# Fitting a nanobody to the strands of POP5

How do you grip a protein surface where greasy and charged side chains lie side by side? A binder has to cover the hydrocarbon, yet any charge it takes out of water needs a new partner. That was the problem posed by this site, made largely of strands, on the ribonuclease P/MRP protein subunit POP5 from Pentapetalae.

Here is the target: MVGFKNSYMVMEVLLDPNKEISGDDPIVVTQFNISKAIKDGILVNFGECGLASSLGSFQVKYVNPITKLCVMRASRDEYQKIWSSISMVRSIGNCPVLFNLLDLSGKFFKYEAKLACS

And here is the starting binder, a nanobody of 116 residues: QVQLVESGGGLVQPGGRLRLSCAASGFTSGILFTQWYRQSPGTERELVAAIIRSIGRRDYGDSVKGRFTISRDNAKTTVYLEMNSLKPEDTATYYCSAFYYDDMYWGRGTQVTVSS

Modelled complex:
Amino acid sequence: MVGFKNSYMVMEVLLDPNKEISGDDPIVVTQFNISKAIKDGILVNFGECGLASSLGSFQVKYVNPITKLCVMRASRDEYQKIWSSISMVRSIGNCPVLFNLLDLSGKFFKYEAKLACS
Amino acid sequence: QVQLVESGGGLVQPGGRLRLSCAASGFTSGILFTQWYRQSPGTERELVAAIIRSIGRRDYGDSVKGRFTISRDNAKTTVYLEMNSLKPEDTATYYCSAFYYDDMYWGRGTQVTVSS
Repeated sequence: MVGFKNSYMVMEVLLDPNKEISGDDPIVVTQFNISKAIKDGILVNFGECGLASSLGSFQVKYVNPITKLCVMRASRDEYQKIWSSISMVRSIGNCPVLFNLLDLSGKFFKYEAKLACS
Repeated sequence: QVQLVESGGGLVQPGGRLRLSCAASGFTSGILFTQWYRQSPGTERELVAAIIRSIGRRDYGDSVKGRFTISRDNAKTTVYLEMNSLKPEDTATYYCSAFYYDDMYWGRGTQVTVSS
């Protein structure tokens, strides 16, 4: 096998703007909580086989609970399934959230590449 | 593989300004984002600013919003932190960090001291 192709999704976690979060709310944006929420979503959306096929490639690589920046890795072949599950997550614990994709890094042979010029 | 070198720290009076630089070398094309953190003795590191390489999105910590600006050069090998209206509470060691592929890399830091 020559060259693993991974996609890195740089995202932010958005909190529900209609639900004012006080300064004493517990920190729910953590690597563990995000990973669990996404895996649960994959299970719901694609069943146990879909989750099992994703586990080898999907990892949450970075979470900043203050900025809400997240980086997630998935193989090129699993990217679309994983992103669709992420986009459907509506809460982490009791906290309503949404994921907003900021950047997609890696190689995507099937997408129309609208690459930003450097 | 990726090395980060901070520069530009120093002693400055309250209300002054400084510009920090973070020079990246090695395989820099894989950097997803760069951040500035700061740490005073006895405290945890505090996020100061972040810039996402591909889209230029910039985020700031609440304590510096409106006073500090993160930016990058056209070659995207150097990231800057422009610090204005400096206060004694901005005194800290400032660290540059970059997320490169699967790992977070850190510089050694540069000291900023705001004092009369």

Every structure and binding outcome here was predicted by computer, and none came from an assay. Residues are numbered sequentially along each chain, without an antibody numbering scheme. Each mutant was built on the running best and compared with it, and every swap was in the binder's CDR loops.

## 1. Phe33 to Leu

We begin in CDR1, where swapping Phe33 to Leu left computed binding about level. The phenylalanine had rested against the target's Tyr62 and Val71, while leucine reached only Tyr62. Apparently this hydrophobic spot did not require an aromatic ring. The starting design remained the running best.

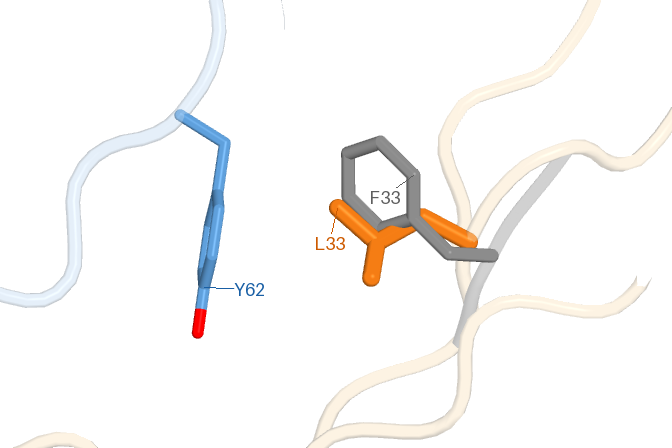
Phe33 to Leu beside target Tyr62, with the old binder laid onto the new pose, the old side chain gray, the new one orange and target residues blue. In every panel, a dashed line is a polar contact in that particular model; the description keeps to bonds found in a majority of the models.

## 2. Asp102 to Ser

Over in CDR3, Asp102 to Ser was expected to reduce affinity. The aspartate had made a hydrogen bond to target Tyr8 and a salt bridge with target Arg73. With serine, the model could not place the binder reliably. A short, neutral side chain was probably a poor substitute for that carboxylate, and the swap was dropped.

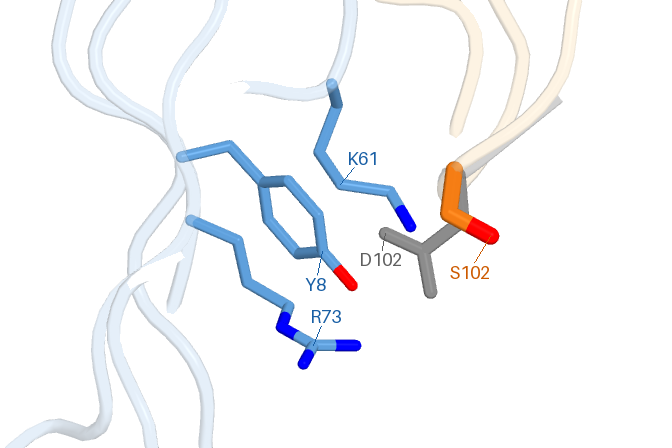
Asp102 to Ser, laid onto the earlier design's pose, with target Tyr8, Lys61 and Arg73.

## 3. Ser54 to Arg and Tyr101 to Phe

Pairing Ser54 to Arg in CDR2 with Tyr101 to Phe in CDR3 made little difference to predicted affinity. Serine's hydrogen bond to target Asp103 became a salt bridge with added packing. Phenylalanine settled against target Tyr8, which tyrosine had only grazed, and the binder shifted. These richer contacts brought no evident advantage, and neither swap was kept.

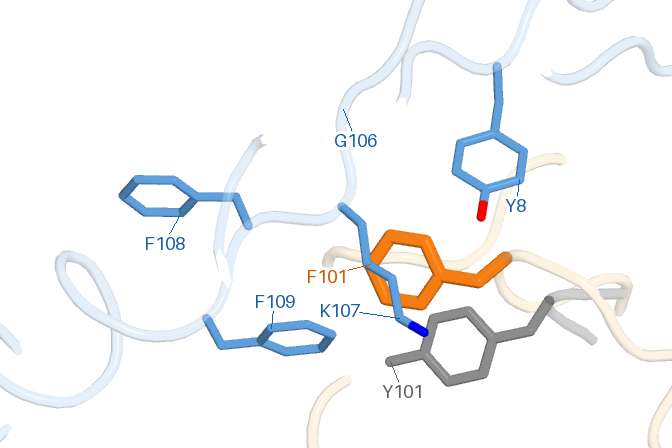
Tyr101 to Phe near target Tyr8, Gly106, Lys107, Phe108 and Phe109.

## 4. Arg57 to Tyr and Asp102 to Ser

With Arg57 to Tyr in CDR2 alongside Asp102 to Ser, computed binding went down. The binder gave up the charges that had paired with target Glu12 and Arg73, and no dependable pose emerged. Since the serine had already hurt on its own, this discarded mutant told us little about tyrosine.

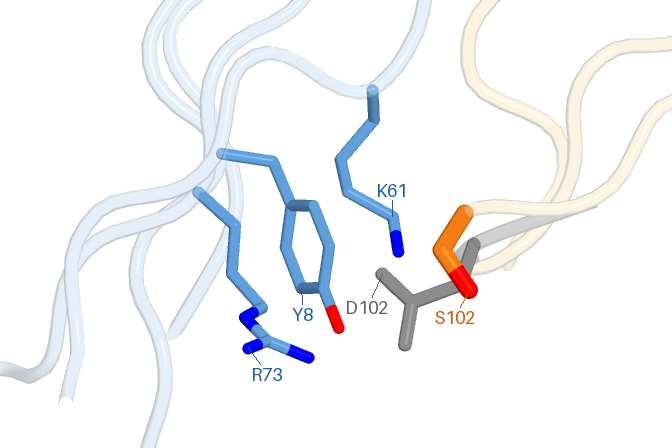
Asp102 to Ser, overlaid on the earlier design's pose, facing target Tyr8, Lys61 and Arg73.

## 5. Arg57 to Val

What about position 57 alone? Arg57 to Val was expected to reduce affinity. Valine has neither the reach nor the charge to continue arginine's salt bridge with target Glu12, and the binder's placement became uncertain. That suggested the ion pair helped hold this arrangement together, and arginine stayed.

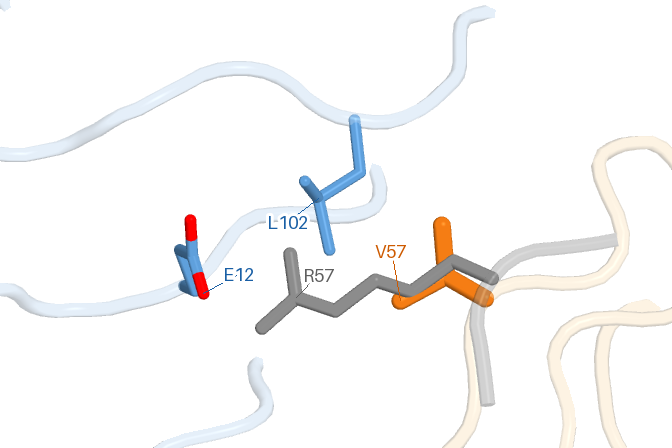
Arg57 to Val with target Glu12 and Leu102.

## 6. Leu32 to Phe and Phe99 to Ser

Computed binding held roughly steady with Leu32 to Phe in CDR1 and Phe99 to Ser in CDR3. Leucine had leaned on target Tyr8, and the new ring also covered target Val10, Val71, Ser105 and Phe108. Position 99, meanwhile, lost its packing on target Lys61.

The binder moved, gaining contacts on target Tyr62 and Phe108 but breaking the salt bridge from its Arg57 and the hydrogen bond from its Asp102. New packing may have offset the lost polar interactions. The running best was unchanged.

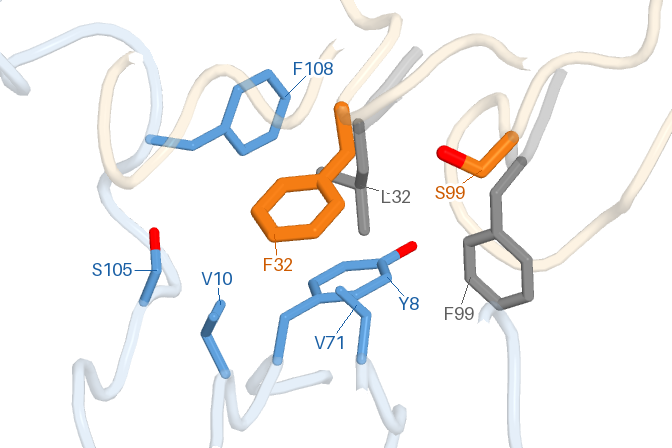
Leu32 to Phe and Phe99 to Ser, with the old binder laid onto the new pose, among target Tyr8, Val10, Val71, Ser105 and Phe108.

## 7. Arg57 to Thr and Asp102 to Asn

This mutant combined Arg57 to Thr with Asp102 to Asn, and its computed binding fell. Both new side chains can form hydrogen bonds, but neither can make the former salt bridges to target Glu12 and Arg73. No trustworthy pose was found. Polarity alone seemed insufficient, although the swaps could not be judged separately, and both were set aside.

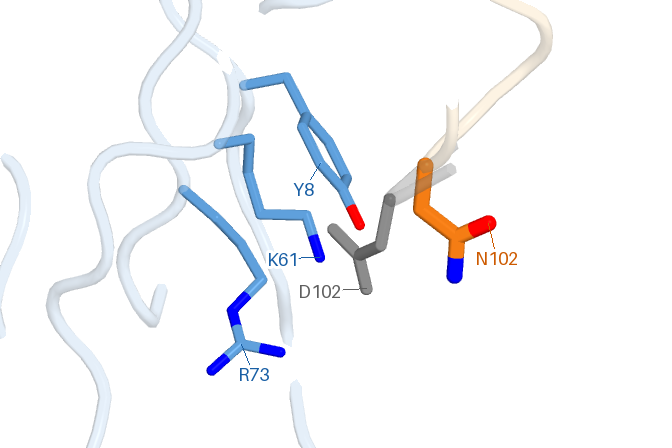
Asp102 to Asn beside target Tyr8, Lys61 and Arg73.

## 8. Ile52 to Leu and Asp102 to Glu

Together, Ile52 to Leu in CDR2 and Asp102 to Glu were expected to enhance affinity. Leucine kept the contact with target Leu69 and added target Leu102. Glutamate preserved the bonds to target Tyr8 and Arg73, made a further salt bridge to target Lys61, and packed against Tyr8 and Lys61.

As the pose shifted, the binder's Tyr101 came onto target Tyr8, its Leu32 left that residue, and its Arg57 hydrogen-bonded to the backbone of target Thr67. Glutamate's extra methylene plausibly let one carboxylate serve both basic residues, but leucine may have contributed too. Both swaps entered the running best.

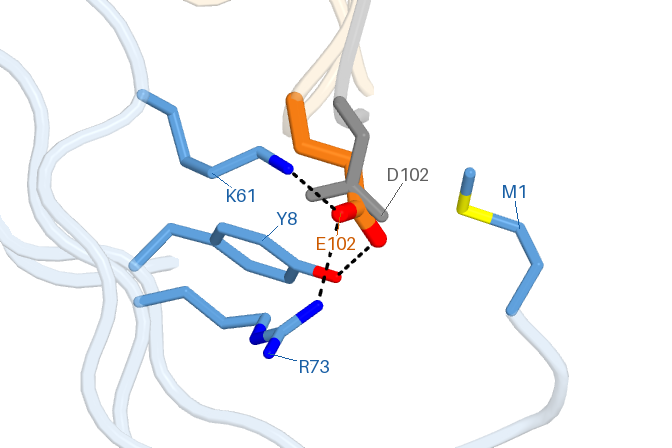
Asp102 to Glu with target Met1, Tyr8, Lys61 and Arg73.

## 9. Ser54 to Arg and Tyr101 to Trp

For Ser54 to Arg with Tyr101 to Trp, computed binding went up. Arginine again replaced a hydrogen bond to target Asp103 with a salt bridge and packing. Tryptophan's broad indole extended tyrosine's contact with target Tyr8 across target Ser105, Gly106 and Lys107. Hydrophobic contacts grew elsewhere, though the backbone bond to target Thr67 disappeared.

It is tempting to credit tryptophan, since arginine had brought no gain in mutant 3, but the surrounding design had changed as well. The pair was carried forward.

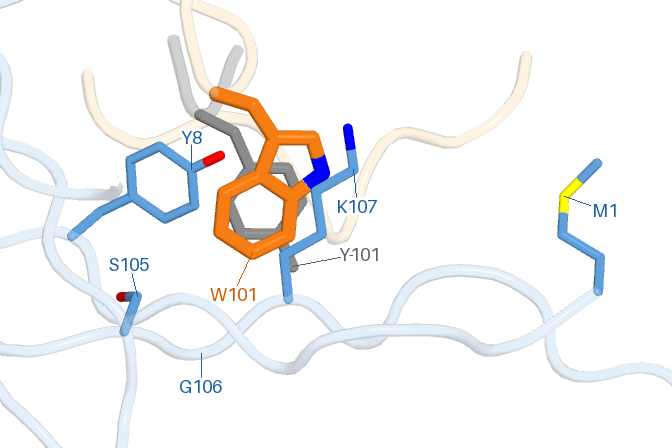
Tyr101 to Trp near target Met1, Tyr8, Ser105, Gly106 and Lys107.

## 10. Leu32 to Ile and Arg54 to Tyr

Swapping Leu32 to Ile and Arg54 to Tyr was expected to reduce affinity sharply. By now leucine lay against target Val10 and Val71, and arginine was paired with target Asp103. The mutant had no convincing pose. Lost charge, awkward branching near the backbone, or both could have been responsible. Neither swap was retained.

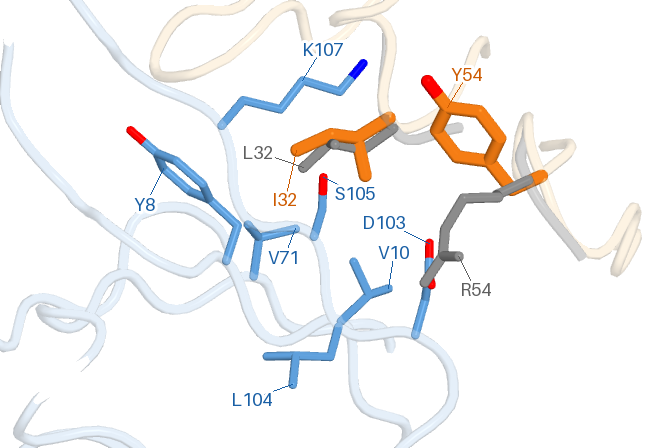
Leu32 to Ile and Arg54 to Tyr, with target residues including Tyr8, Val10, Val71 and Asp103.

## 11. Ile55 to Phe

Computed binding went down when Ile55 to Phe was tried in CDR2. Isoleucine had nestled against target Leu102, whereas the larger ring hardly met it. A new hydrogen bond from the binder's Arg53 to target Ser105 did not make up the difference. Perhaps the rigid ring fitted poorly here, and isoleucine stayed.

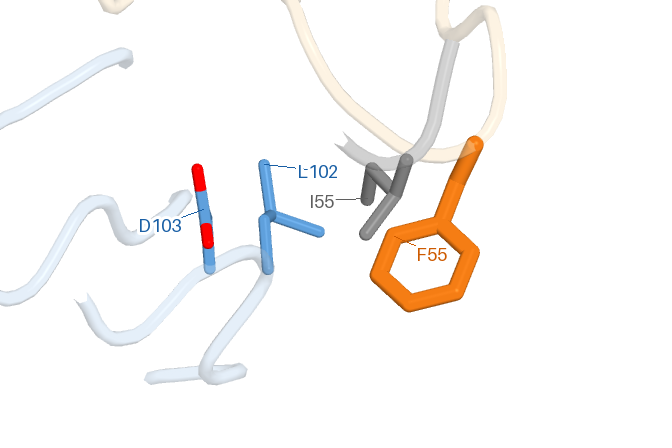
Ile55 to Phe beside target Leu102 and Asp103.

## 12. Phe33 to Ile

Back in CDR1, Phe33 to Ile was expected to enhance affinity greatly. Phenylalanine had spanned target Tyr62, Leu69 and Val71, yet isoleucine touched only Tyr62, and the binder's Leu32 lost its packing too. In exchange, the binder's Gln35, Leu47 and Ile55 gained contacts with target Tyr62, Ile66 and Asp103, respectively.

Removing the ring may have let the wider surface seat better. Leucine had brought no such gain in the starting design, so branching or context probably mattered, and contacts alone did not explain the size of the effect. This became the running best.

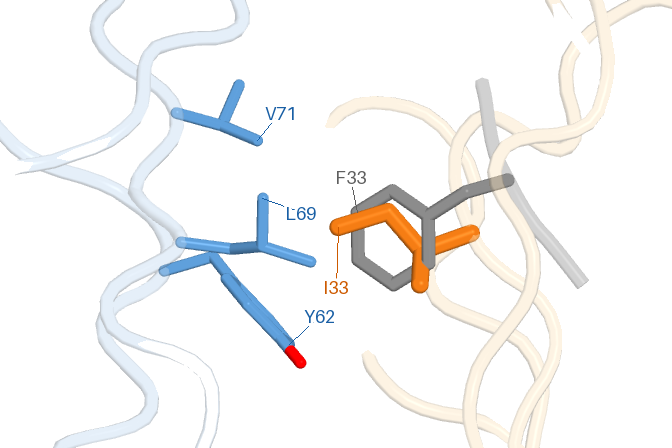
Phe33 to Ile with target Tyr62, Leu69 and Val71.

## 13. Trp101 to Gly and Glu102 to Asp

Two neighboring swaps, Trp101 to Gly and Glu102 to Asp, sent computed binding steeply down. Glycine abandoned target Ser105 through Lys107 and scarcely reached target Tyr8. Aspartate still bonded to target Tyr8 and Arg73 but lacked the salt bridge to target Lys61. Both coverage and charge pairing had shrunk, either of which could have been costly, and the mutant was dropped.

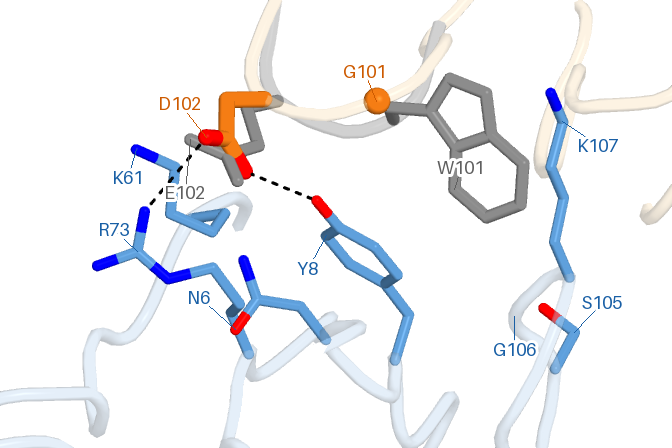
Trp101 to Gly and Glu102 to Asp, with target residues including Tyr8, Lys61, Arg73 and Ser105 through Lys107.

## 14. Leu52 to Trp and Arg54 to Asn

The combination of Leu52 to Trp and Arg54 to Asn was expected to reduce affinity. Despite its size, tryptophan kept only target Val10 and Leu69, losing target Leu102. Asparagine offered target Asp103 a hydrogen bond in place of a salt bridge. New packing by the binder's Ile31 apparently could not compensate, and the running best stood.

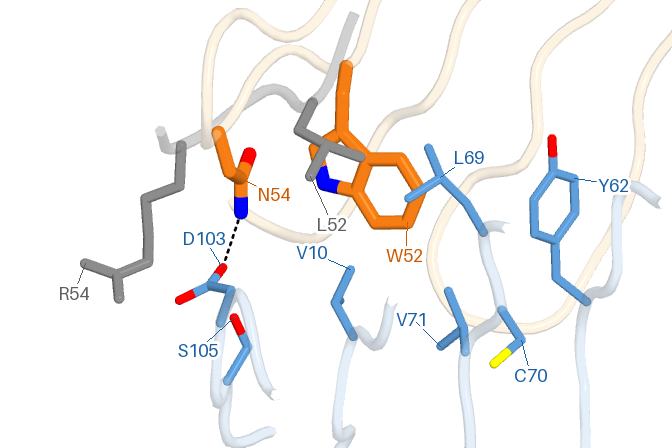
Leu52 to Trp and Arg54 to Asn, with target residues including Val10, Leu69, Val71 and Asp103.

## 15. Ile55 to Val

Trimming Ile55 to Val left predicted affinity much as it was. Isoleucine had packed against target Leu102 and Asp103, while valine only brushed Leu102. The binder's Arg53 and Arg57 gained hydrogen bonds to target Ser105 and the Thr67 backbone. Phenylalanine had also lost the packing, so its penalty may have come more from bulk. Isoleucine was retained.

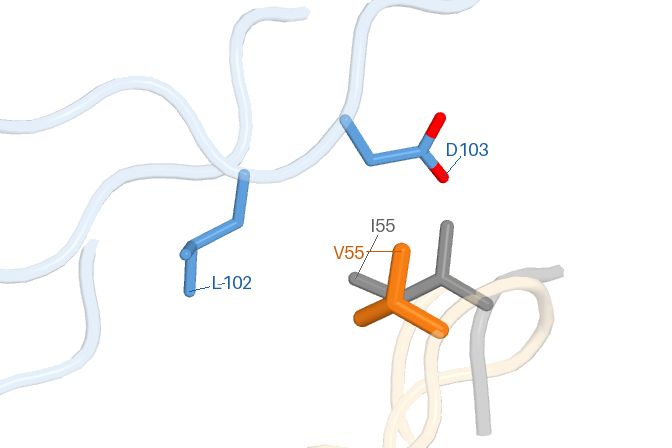
Ile55 to Val next to target Leu102 and Asp103.

## 16. Ile33 to Val and Arg57 to Lys

Next came Ile33 to Val with Arg57 to Lys, and computed binding dropped a long way. Valine nearly lost touch with target Tyr62, while lysine maintained the salt bridge to target Glu12. Contacts even appeared at target Val71 and Asn64. Thinner packing at position 33 was one suspect, but lysine also lacks arginine's broad hydrogen-bonding head. Neither swap was adopted.

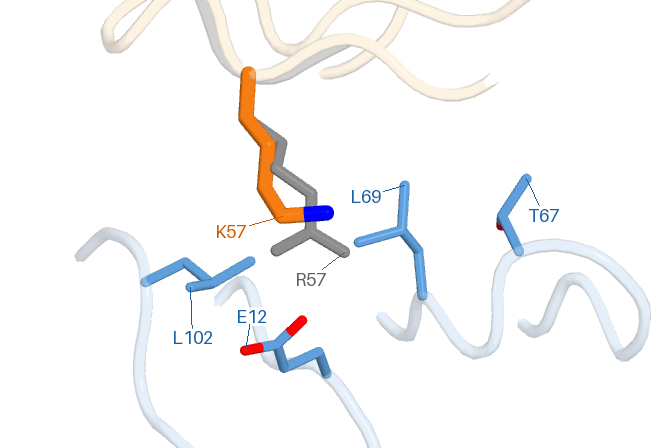
Arg57 to Lys with target Glu12, Thr67, Leu69 and Leu102.

## 17. Ile33 to Val and Trp101 to Val

Ile33 to Val, this time with Trp101 to Val, was expected to reduce affinity substantially. Here Val33 still packed on target Tyr62, but Val101 surrendered target Ser105 through Lys107 and barely reached target Tyr8. The missing indole was the visible loss, although Val33 had now appeared in two large declines and could not be cleared. The running best remained.

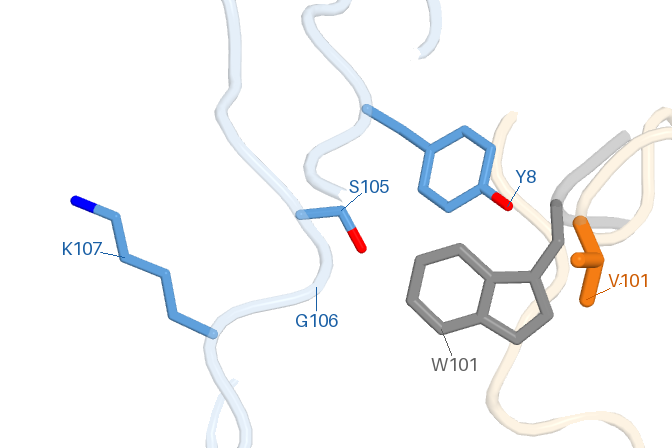
Trp101 to Val near target Tyr8, Ser105, Gly106 and Lys107.

## 18. Glu102 to Ile

On its own, Glu102 to Ile drove computed binding far down. Glutamate had linked target Tyr8, Lys61 and Arg73, and with isoleucine the model found no secure placement. Hydrocarbon can neither accept a hydrogen bond nor balance positive charge. Like serine earlier, this swap pointed to the need for an acid, and glutamate stayed.

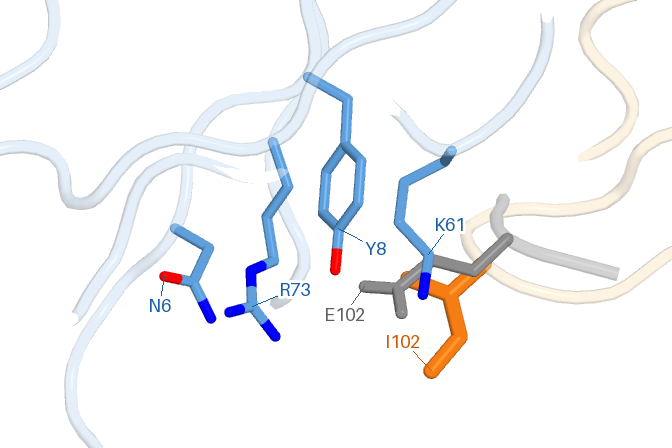
Glu102 to Ile facing target Asn6, Tyr8, Lys61 and Arg73.

## 19. Ile55 to Val and Trp101 to Gly

Computed binding went down with Ile55 to Val and Trp101 to Gly. Valine held target Asp103 but lost target Leu102, and glycine made no lasting contact where the indole had lain. The binder's Arg57 gained contacts with target Thr67 and Leu69.

Because Val55 alone had been tolerated, losing tryptophan was the likelier cause. The decline was milder than in mutant 13, hinting that shortening Glu102 had added to the damage there. These swaps were not kept.

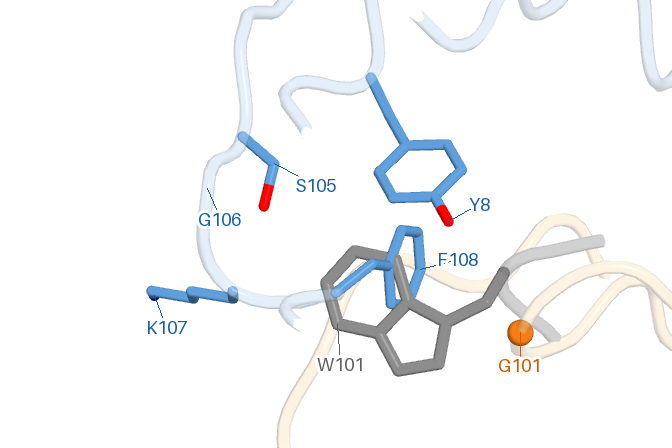
Trp101 to Gly with target Tyr8 and Ser105 through Phe108.

## What this target wants

The overall best was mutant 12, carrying Phe33 to Ile, Ile52 to Leu, Ser54 to Arg, Tyr101 to Trp and Asp102 to Glu. It had a confidently modelled interface and was expected to bind far more strongly than the starting design.

Its sequence was: QVQLVESGGGLVQPGGRLRLSCAASGFTSGILITQWYRQSPGTERELVAAILRRIGRRDYGDSVKGRFTISRDNAKTTVYLEMNSLKPEDTATYYCSAFYWEDMYWGRGTQVTVSS

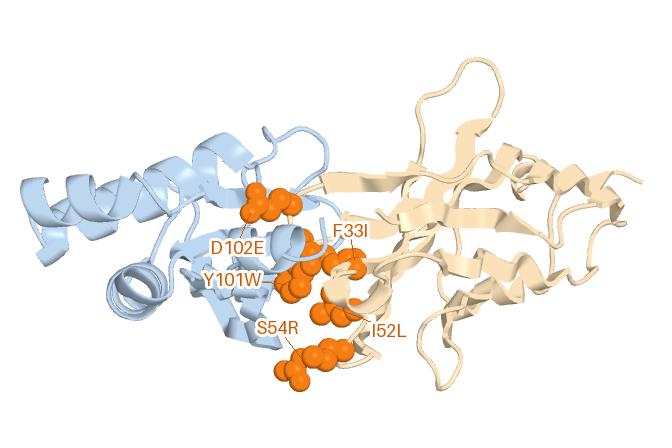
The whole final complex, with the target pale blue, the binder pale orange and side chains that differ from the start shown as orange spheres.

So how was the mixed surface matched? The predictions favored giving its charges opposite partners. The clearest case was an acid at binder position 102, preferably glutamate, reaching target Lys61, Arg73 and Tyr8. Arginine at binder position 57 paired with target Glu12. Another at 54 paired with target Asp103, though its benefit was never isolated.

Between those charges, the predictions favored hydrophobic side chains of suitable shape. The binder's Ile33 met target Tyr62, supported by its Gln35, Phe99 and Met104. Its Leu52 covered target Val10, Leu69 and Leu102, while position 55 accepted isoleucine or valine. A large ring suited position 101, where tryptophan lay across target Tyr8 and Ser105 through Lys107.

The predictions argued against neutralizing binder positions 57 or 102, shrinking Trp101, or putting phenylalanine at 55. Valine at 33, lysine at 57, tryptophan at 52 and neutral replacements for Arg54 also deserved caution, though each was seen only alongside another swap. Throughout, complementary charge and fit were better guides to computed binding than a longer list of contacts.